A minibinder against the autoproteolytic subunit of Adhaeribacter DNA polymerase V

The surface that the binder covered was centred on the last β-strand of the target, with a short helix and several loops around it. The target was the autoproteolytic subunit of translesion error-prone DNA polymerase V from Adhaeribacter, or possibly one domain of it. The 90-residue binder laid its first strand alongside the target's last, pairing through backbone hydrogen bonds. All structures and binding outcomes described here were computed, and none was measured in an assay.

Target sequence: MKNAPPLLVDTSGVKFLPISLDSSLLLPLYGSRISAGFPSPAEDYLELRISIGELITSNPTSTFFVQVHGDSMQDAKIYEGDILAVDRSVKAQSGDVVVAKVYNEFTVKRLIIKGQKYYLVPENKKYQPLVITEEMGFEVWGKVVTVLHKL

Starting binder: MSEREREREREEEREREIMERFERAVRRKRKEILDALEEIPPSPGPVVFIGEGFAFSISKDEDGKIKIKVSAEVNEELAKALKKELKRLL

Computed backbone of the complex, before any changes:
Amino acid sequence: MKNAPPLLVDTSGVKFLPISLDSSLLLPLYGSRISAGFPSPAEDYLELRISIGELITSNPTSTFFVQVHGDSMQDAKIYEGDILAVDRSVKAQSGDVVVAKVYNEFTVKRLIIKGQKYYLVPENKKYQPLVITEEMGFEVWGKVVTVLHKL
Amino acid sequence: MSEREREREREEEREREIMERFERAVRRKRKEILDALEEIPPSPGPVVFIGEGFAFSISKDEDGKIKIKVSAEVNEELAKALKKELKRLL
């Protein structure tokens, strides 16, 4: 049995939620928006219906949800208990916030790619960036496309 | 009173309830909403606030202008009214 030394541990992670964007999330919601170049500045762009799924993601069948645990992303305005919409069909780029698997555990961090090196960077100064190595089993599970704050 | 009039009265009551919940939620969370507007990074994208019977998203375009989309359970007129009230409260 291996003894671990005492460490300052980033306990932040995510909890997968059993939520799907099915017909229940397509309840009729009515919305309005303003488009650039609209002739009347006082008149909103009319949408007959906008489902809550359309408000959250462009790719509902490839989107899954996680709940945030911990405070490692607070400077990106992602807080404990927030729900993240994660699109697994989008190829993550440097600077994206991602849900990733590292040492068989899931976390949310900012992905930074410099040359051939990958970094998982917290948005909180009290935690250190993680330099990705081969033994970590690093895998990006998806790009965070929306942060949901419950009011 | 006809059945149609009773349905309209029930709908109007729901509209008032949703507006009241919306106003209370926005006033209670005004600082958090404004902080999200000032600190929206280019990723992860828009920020969505969800309440009972309503949701809204807030984002900035390339010119720094705030774009707001509001959705409401009952009808489009309520969603437009919620959008106006959101702009007033912020």

Each candidate was made by mutating the running best binder and was then compared with it.

1. The first candidate combined K69A and A79V. Binder K69, on the third strand, had rested against target L55, and binder A79, on the second helix, against target Y30. Predicted binding was about the same, and the starting design stayed the running best. The candidate could not be placed reliably on the target, so neither mutation could be interpreted structurally.

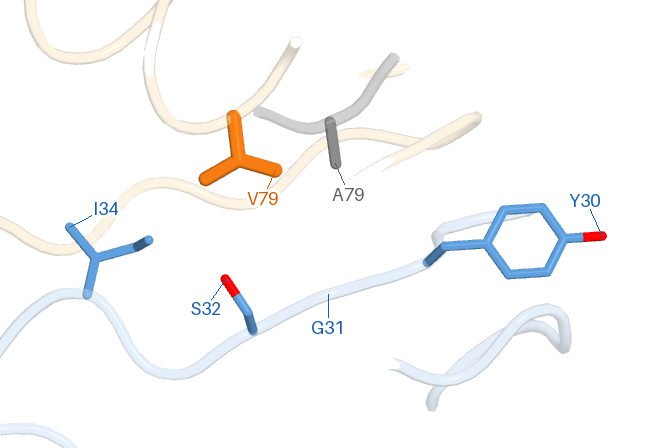
A79V is shown with target Y30, S32 and I34, with the old side chain in gray, the new one in orange and target residues in blue. The close-ups each come from a single predicted structure, whose polar contacts are dashed; the text goes by what most predictions agree on, which may be fewer bonds.

2. I50W enlarged a first-strand residue that had touched target L148 and made backbone hydrogen bonds with target H149 and L151. The mutation was predicted to improve binding greatly and was carried forward. The tryptophan kept those interactions and also lay against target H149 and K150. The binder shifted, bringing its V48 against target L148 and its S43 backbone into a hydrogen bond with target R110. In this background, the broad ring may have helped by covering more of the target strand.

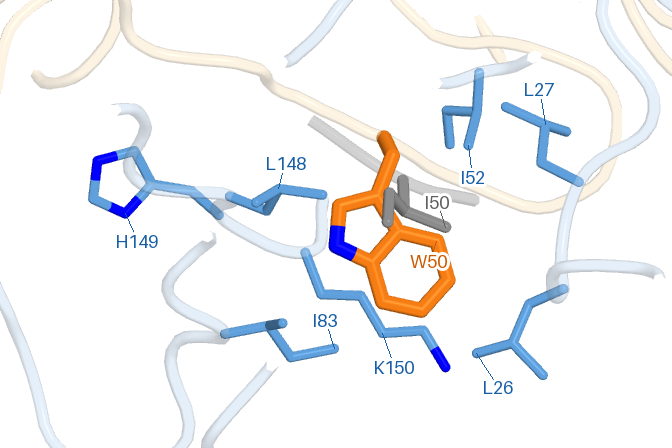
I50W is shown with target L148, H149, K150 and nearby residues.

3. F49L replaced the neighbouring aromatic ring, which had lain against target H149 and L151. This candidate was a far poorer predicted binder and was dropped. No dependable bound arrangement emerged, but leucine may have been too small to replace the flat face of phenylalanine.

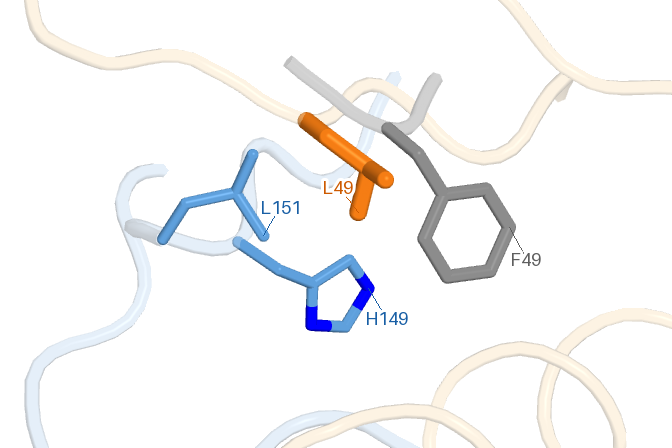
F49L is shown with target H149 and L151.

4. E73I put a branched hydrophobic side chain in a binder loop, where the glutamate had made no consistent contact with the target. The candidate was predicted to bind much worse and was set aside. Isoleucine found no lasting partner either, and the hydrogen bond from the binder's S43 backbone to target R110 disappeared. The contacts at the mutated position did not explain so large an effect.

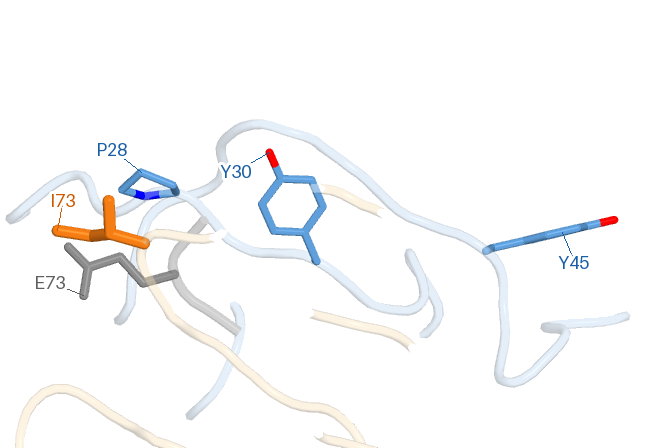
E73I appears with target P28, Y30 and Y45.

5. E73R reversed the charge of the same unengaged glutamate. By the model, this candidate was far less likely to bind, and E73 stayed. The arginine reached target L27, binder S71 hydrogen-bonded to the backbone of target P28, and binder K83 met target Y30 and S32. Meanwhile, binder S43 lost its bond to target R110, and binder P44 left target V97. Since both replacements removed a negative charge, that charge may have mattered, although the contacts did not show how.

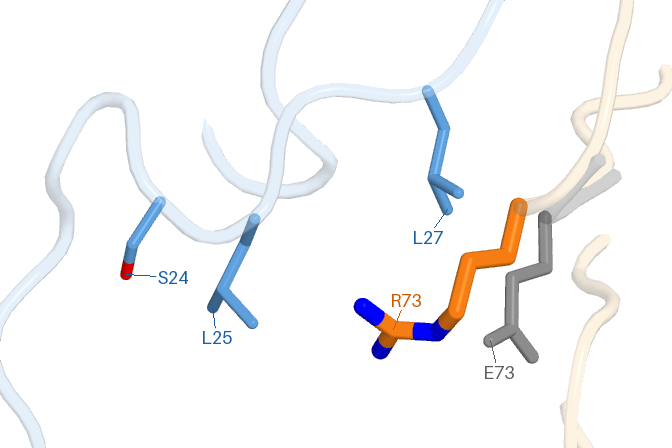
E73R is shown with target S24, L25 and L27, with the old binder laid onto the new pose.

6. V48Y altered the middle of the paired strand, where valine had touched target L55, T146 and L148 and shared backbone hydrogen bonds with target V147 and H149. The mutation was predicted to impair binding severely and was not kept. The model could not settle on a placement for this binder. Tyrosine was probably too bulky for the space between the target's helix and strand.

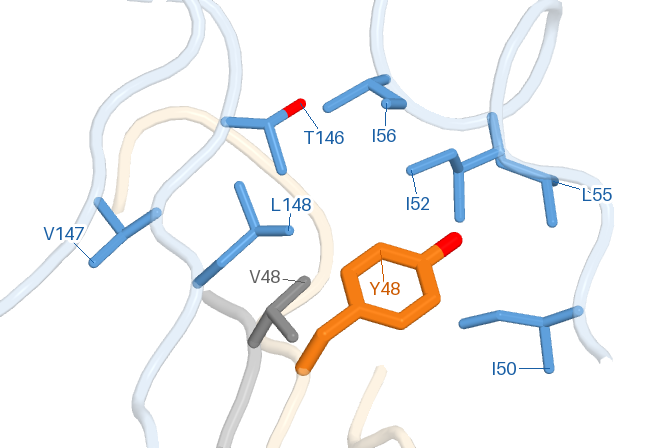
V48Y is shown among target residues including L55, T146, V147 and L148.

7. G45Y and V74L changed two binder loops together. G45 had only grazed target V145, and V74 had no regular partner on the target. The pair made a much poorer predicted binder and was discarded. The tyrosine touched target I78, V145 and V147 and hydrogen-bonded to the backbone of target A76, while the leucine stayed unengaged. The binder moved, its S43 losing bonds to target V97 and R110 and its P44 losing contact with V97. Replacing a flexible glycine may have distorted this proline-rich loop, but neither mutation was tested alone.

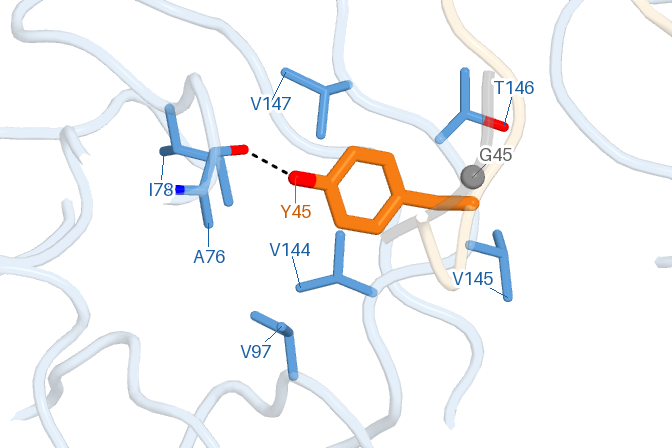
G45Y is shown with target A76, I78, V97, V145 and V147.

8. W50M exchanged the ring lying against target L148, H149 and K150 for a flexible chain. The candidate was predicted to bind worse, so the running best was unchanged. In a shifted pose, methionine preserved the backbone pairing, but its side chain touched only target L148, as isoleucine had. The narrower coverage may have been a cost in this version of the binder.

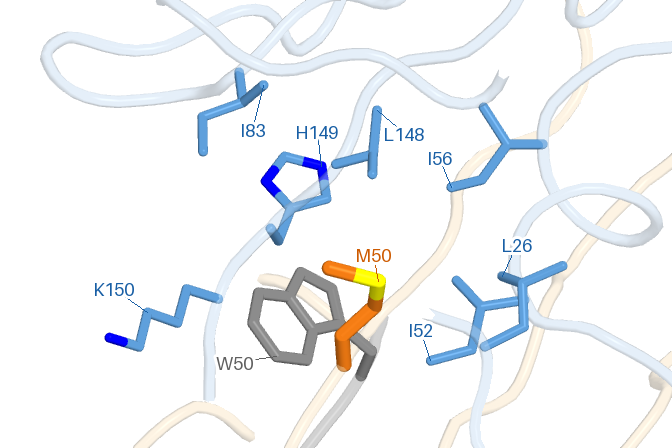
W50M appears with target L148, H149, K150 and their surroundings.

9. F54Y added a hydroxyl to a second-strand ring that had rested on target L151. The model made this candidate less likely to bind, and it was left behind. Tyrosine still touched L151 and gained a backbone hydrogen bond to target Y30, but the binder shifted and its P46 lost a backbone bond with target V147. The new bond may not have made up for fraying one end of the strand pairing.

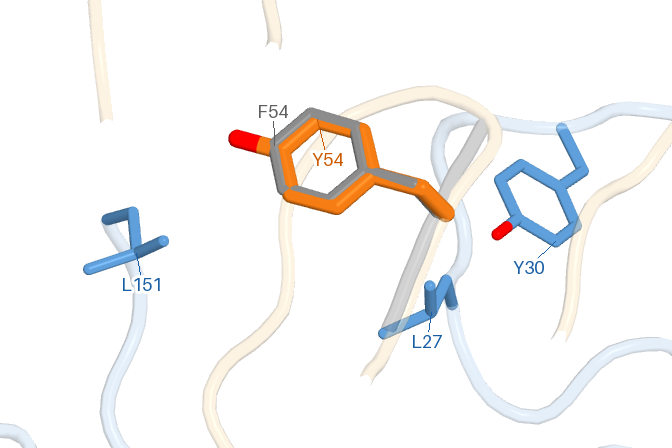
F54Y is shown with target L27, Y30 and L151, with the old binder superimposed on the new pose.

10. V47H placed a polar ring on the first strand, where valine had touched only target H149. The result was a better predicted binder and became the running best, now carrying V47H and I50W. Histidine contacted target K77, V147 and H149 and formed a hydrogen bond with H149. As the binder resettled, its D35 and E38 reached target K77, the latter through a salt bridge, while its S43 gave up bonds to target V97 and R110. Histidine probably suited this partly polar spot because it could both pack and hydrogen-bond.

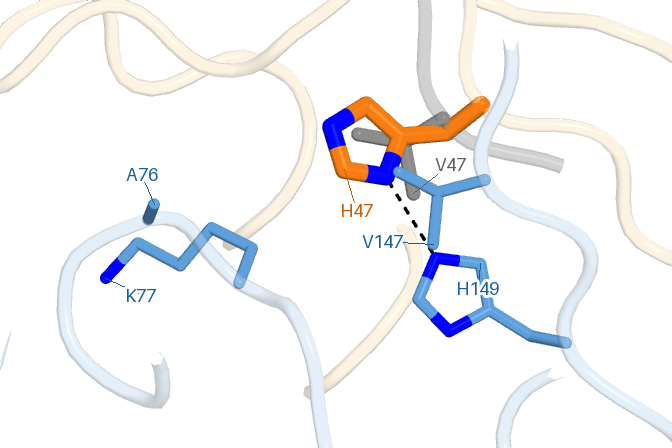
V47H is shown with target A76, K77, V147 and H149.

11. S43E introduced a negative charge at a loop serine that now lay against target A76. This was predicted to impair binding, and serine was retained. The glutamate formed a salt bridge with target K143 but also sat near the like charge of target D96. Binder E38 lost its salt bridge to target K77, and binder P41 left target D75. Repulsion and these losses plausibly outweighed the new ion pair.

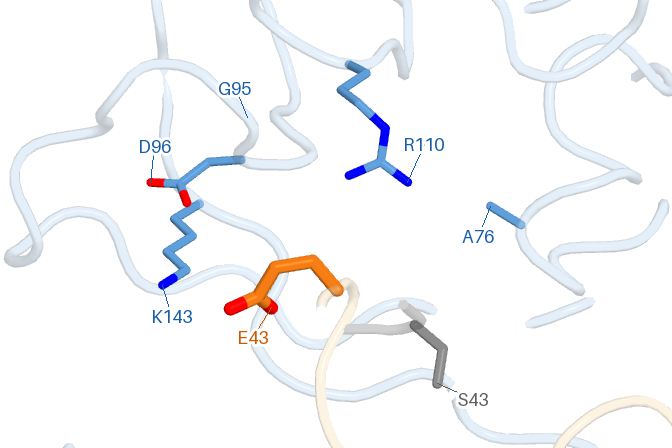
S43E appears with target A76, D96, R110 and K143.

12. D61S on the second strand was paired with K83R on the second helix, neither original residue having a persistent target contact. Predicted binding was essentially unchanged, and neither mutation was adopted. The pose shifted and the arginine reached target L46, while the serine remained unengaged. The added contact brought no evident net benefit.

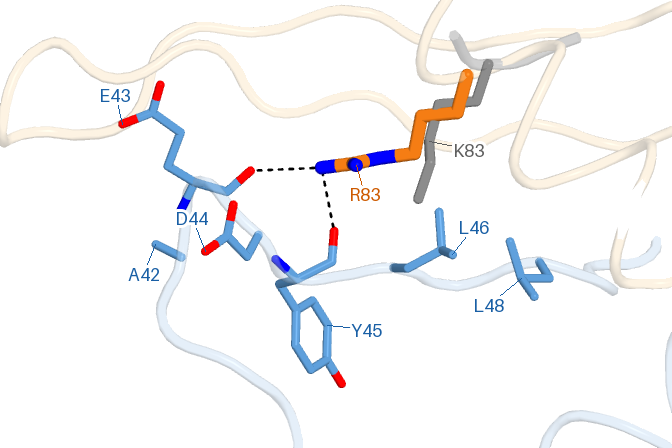
K83R is shown with target E43, D44, Y45 and L46.

13. D35E lengthened an acidic side chain on the first helix that had touched target K77. The candidate was less likely to bind, by the model, and D35 was kept. Glutamate maintained the K77 contact and added a hydrogen bond to target Y79 as the binder shifted. These contacts did not account for the decline.

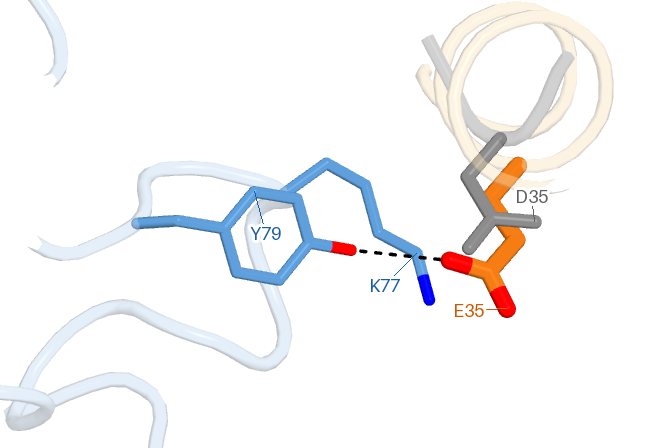
D35E is shown with target K77 and Y79.

14. W50I restored the starting isoleucine, and K83A shortened a lysine on the second helix. The tryptophan had covered target L148, H149 and K150, whereas the lysine had no stable contact. Together the mutations were predicted to improve binding, and both joined V47H in the running best. Isoleucine kept the backbone pairing but packed only against target L148, and alanine had no regular partner. In the shifted pose, binder E32 met target Y79, binder P41 met target A76 and binder E76 formed a salt bridge with target R49, while binder S57 left target L55. Neither mutation could be credited alone, but the value of tryptophan seemed to depend on the rest of the binder.

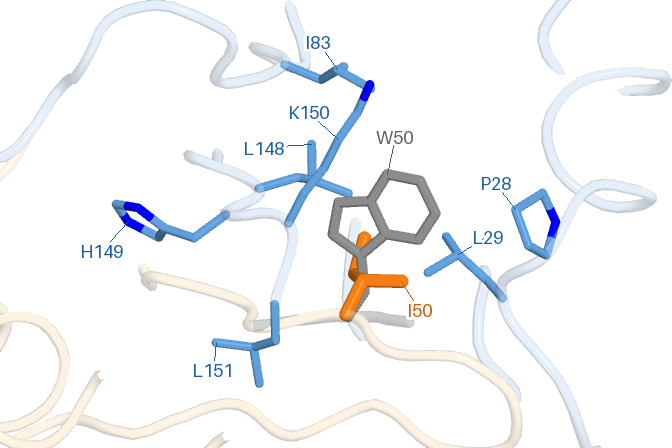
W50I appears with target L148, H149, K150 and L151.

15. F49N put a small polar amide in place of the ring that rested against target H149 and L151. This candidate was predicted to bind far worse and was not taken further. It had no trustworthy position on the target. Asparagine presumably lacked the broad nonpolar surface that phenylalanine had offered those two residues.

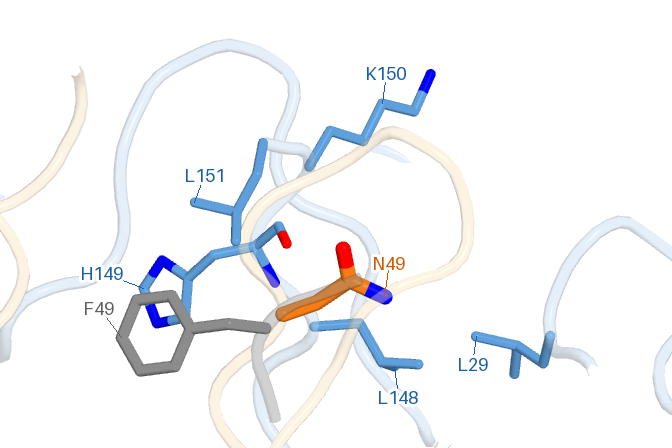
F49N is shown with target H149, L151 and their neighbours, with the variant laid onto the earlier design's pose.

16. V48A trimmed the valine that touched target L55 and T146 and paired with the backbone of target V147 and H149. A poorer predicted binder resulted, so valine stayed. Alanine held the backbone bonds but lost both side-chain contacts. The binder shifted, its I66 and I68 pairing with the backbone of target I34 and S32, while the losses included the salt bridge from binder E76 to target R49 and the contact of binder K69 with target I50. Taken with V48Y, this suggested a space suited to a medium-sized hydrophobic group.

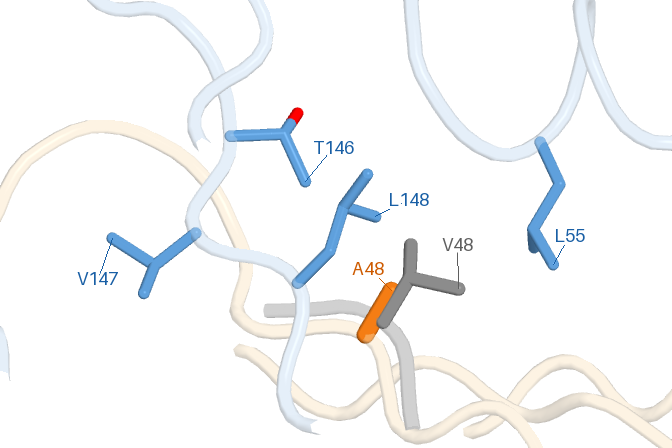
V48A is shown with target L55, T146, V147 and L148.

17. K80E reversed a charge on the second helix, where the lysine had no sustained contact with the target. The model found binding about as likely as before, and the running best stood. Although the pose shifted, glutamate also went without a partner, consistent with a position that contributed little to the interface.

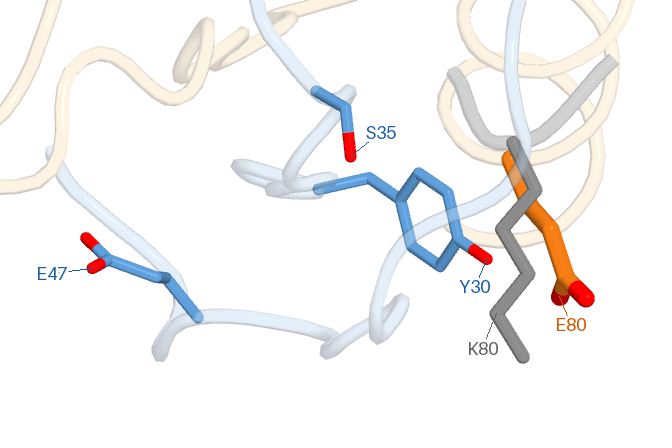
K80E appears with target Y30, S35 and E47.

18. F49L was tried again, now alongside H47 and A83, with the phenylalanine still lying against target H149 and L151. It was predicted to impair binding greatly and was not kept. Leucine touched L151 but no longer packed against H149. The binder moved, its S43 gaining hydrogen bonds to target R110 while its D35 and E38 lost hold of target K77. All three candidates at this position suggested that the ring was needed to span both H149 and L151.

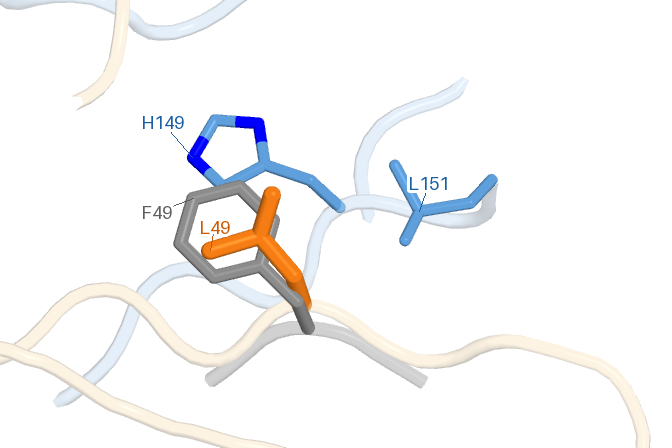
F49L is shown beside target H149 and L151.

The best design overall was candidate 14, a far better predicted binder than the starting design, with a confidently modelled interface. Because position 50 had returned to isoleucine, it differed from the start only by V47H and K83A.

Final binder: MSEREREREREEEREREIMERFERAVRRKRKEILDALEEIPPSPGPHVFIGEGFAFSISKDEDGKIKIKVSAEVNEELAKALAKELKRLL

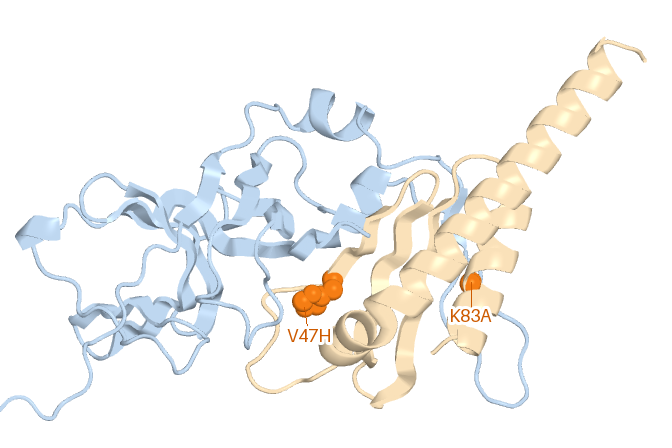
The whole final complex is shown with the target in pale blue, the binder in pale orange and the side chains that differ from the start as orange spheres.

The predictions favored a binder whose residues 46 to 50 paired with the backbone of target V147, H149 and L151. Along that stretch, they preferred histidine at 47 for packing and hydrogen bonding, a compact valine at 48 against target L55 and T146, and phenylalanine at 49 across target H149 and L151. Position 50 carried a hydrophobic group against target L148, with tryptophan preferred in the starting background and isoleucine serving in the best design, alongside H47 and A83. Around this core, binder A25, K29, F54 and F56 enclosed target L151, and binder P44 sat against target I78, V97, V144 and V147. At the edges, binder I66, I68 and K87 met target F38, and binder E38 and E76 formed salt bridges with target K77 and R49, respectively.

The predictions weighed most heavily against losing the binder's ring at 49, putting tyrosine at 48, replacing E73 with isoleucine or arginine, and combining G45Y with V74L. They also disfavored V48A, W50M, F54Y, D35E and a glutamate at 43 near target D96. Several poorer predicted binders gained new contacts, so an added interaction was a weak guide unless weighed against what changed across the rest of the interface.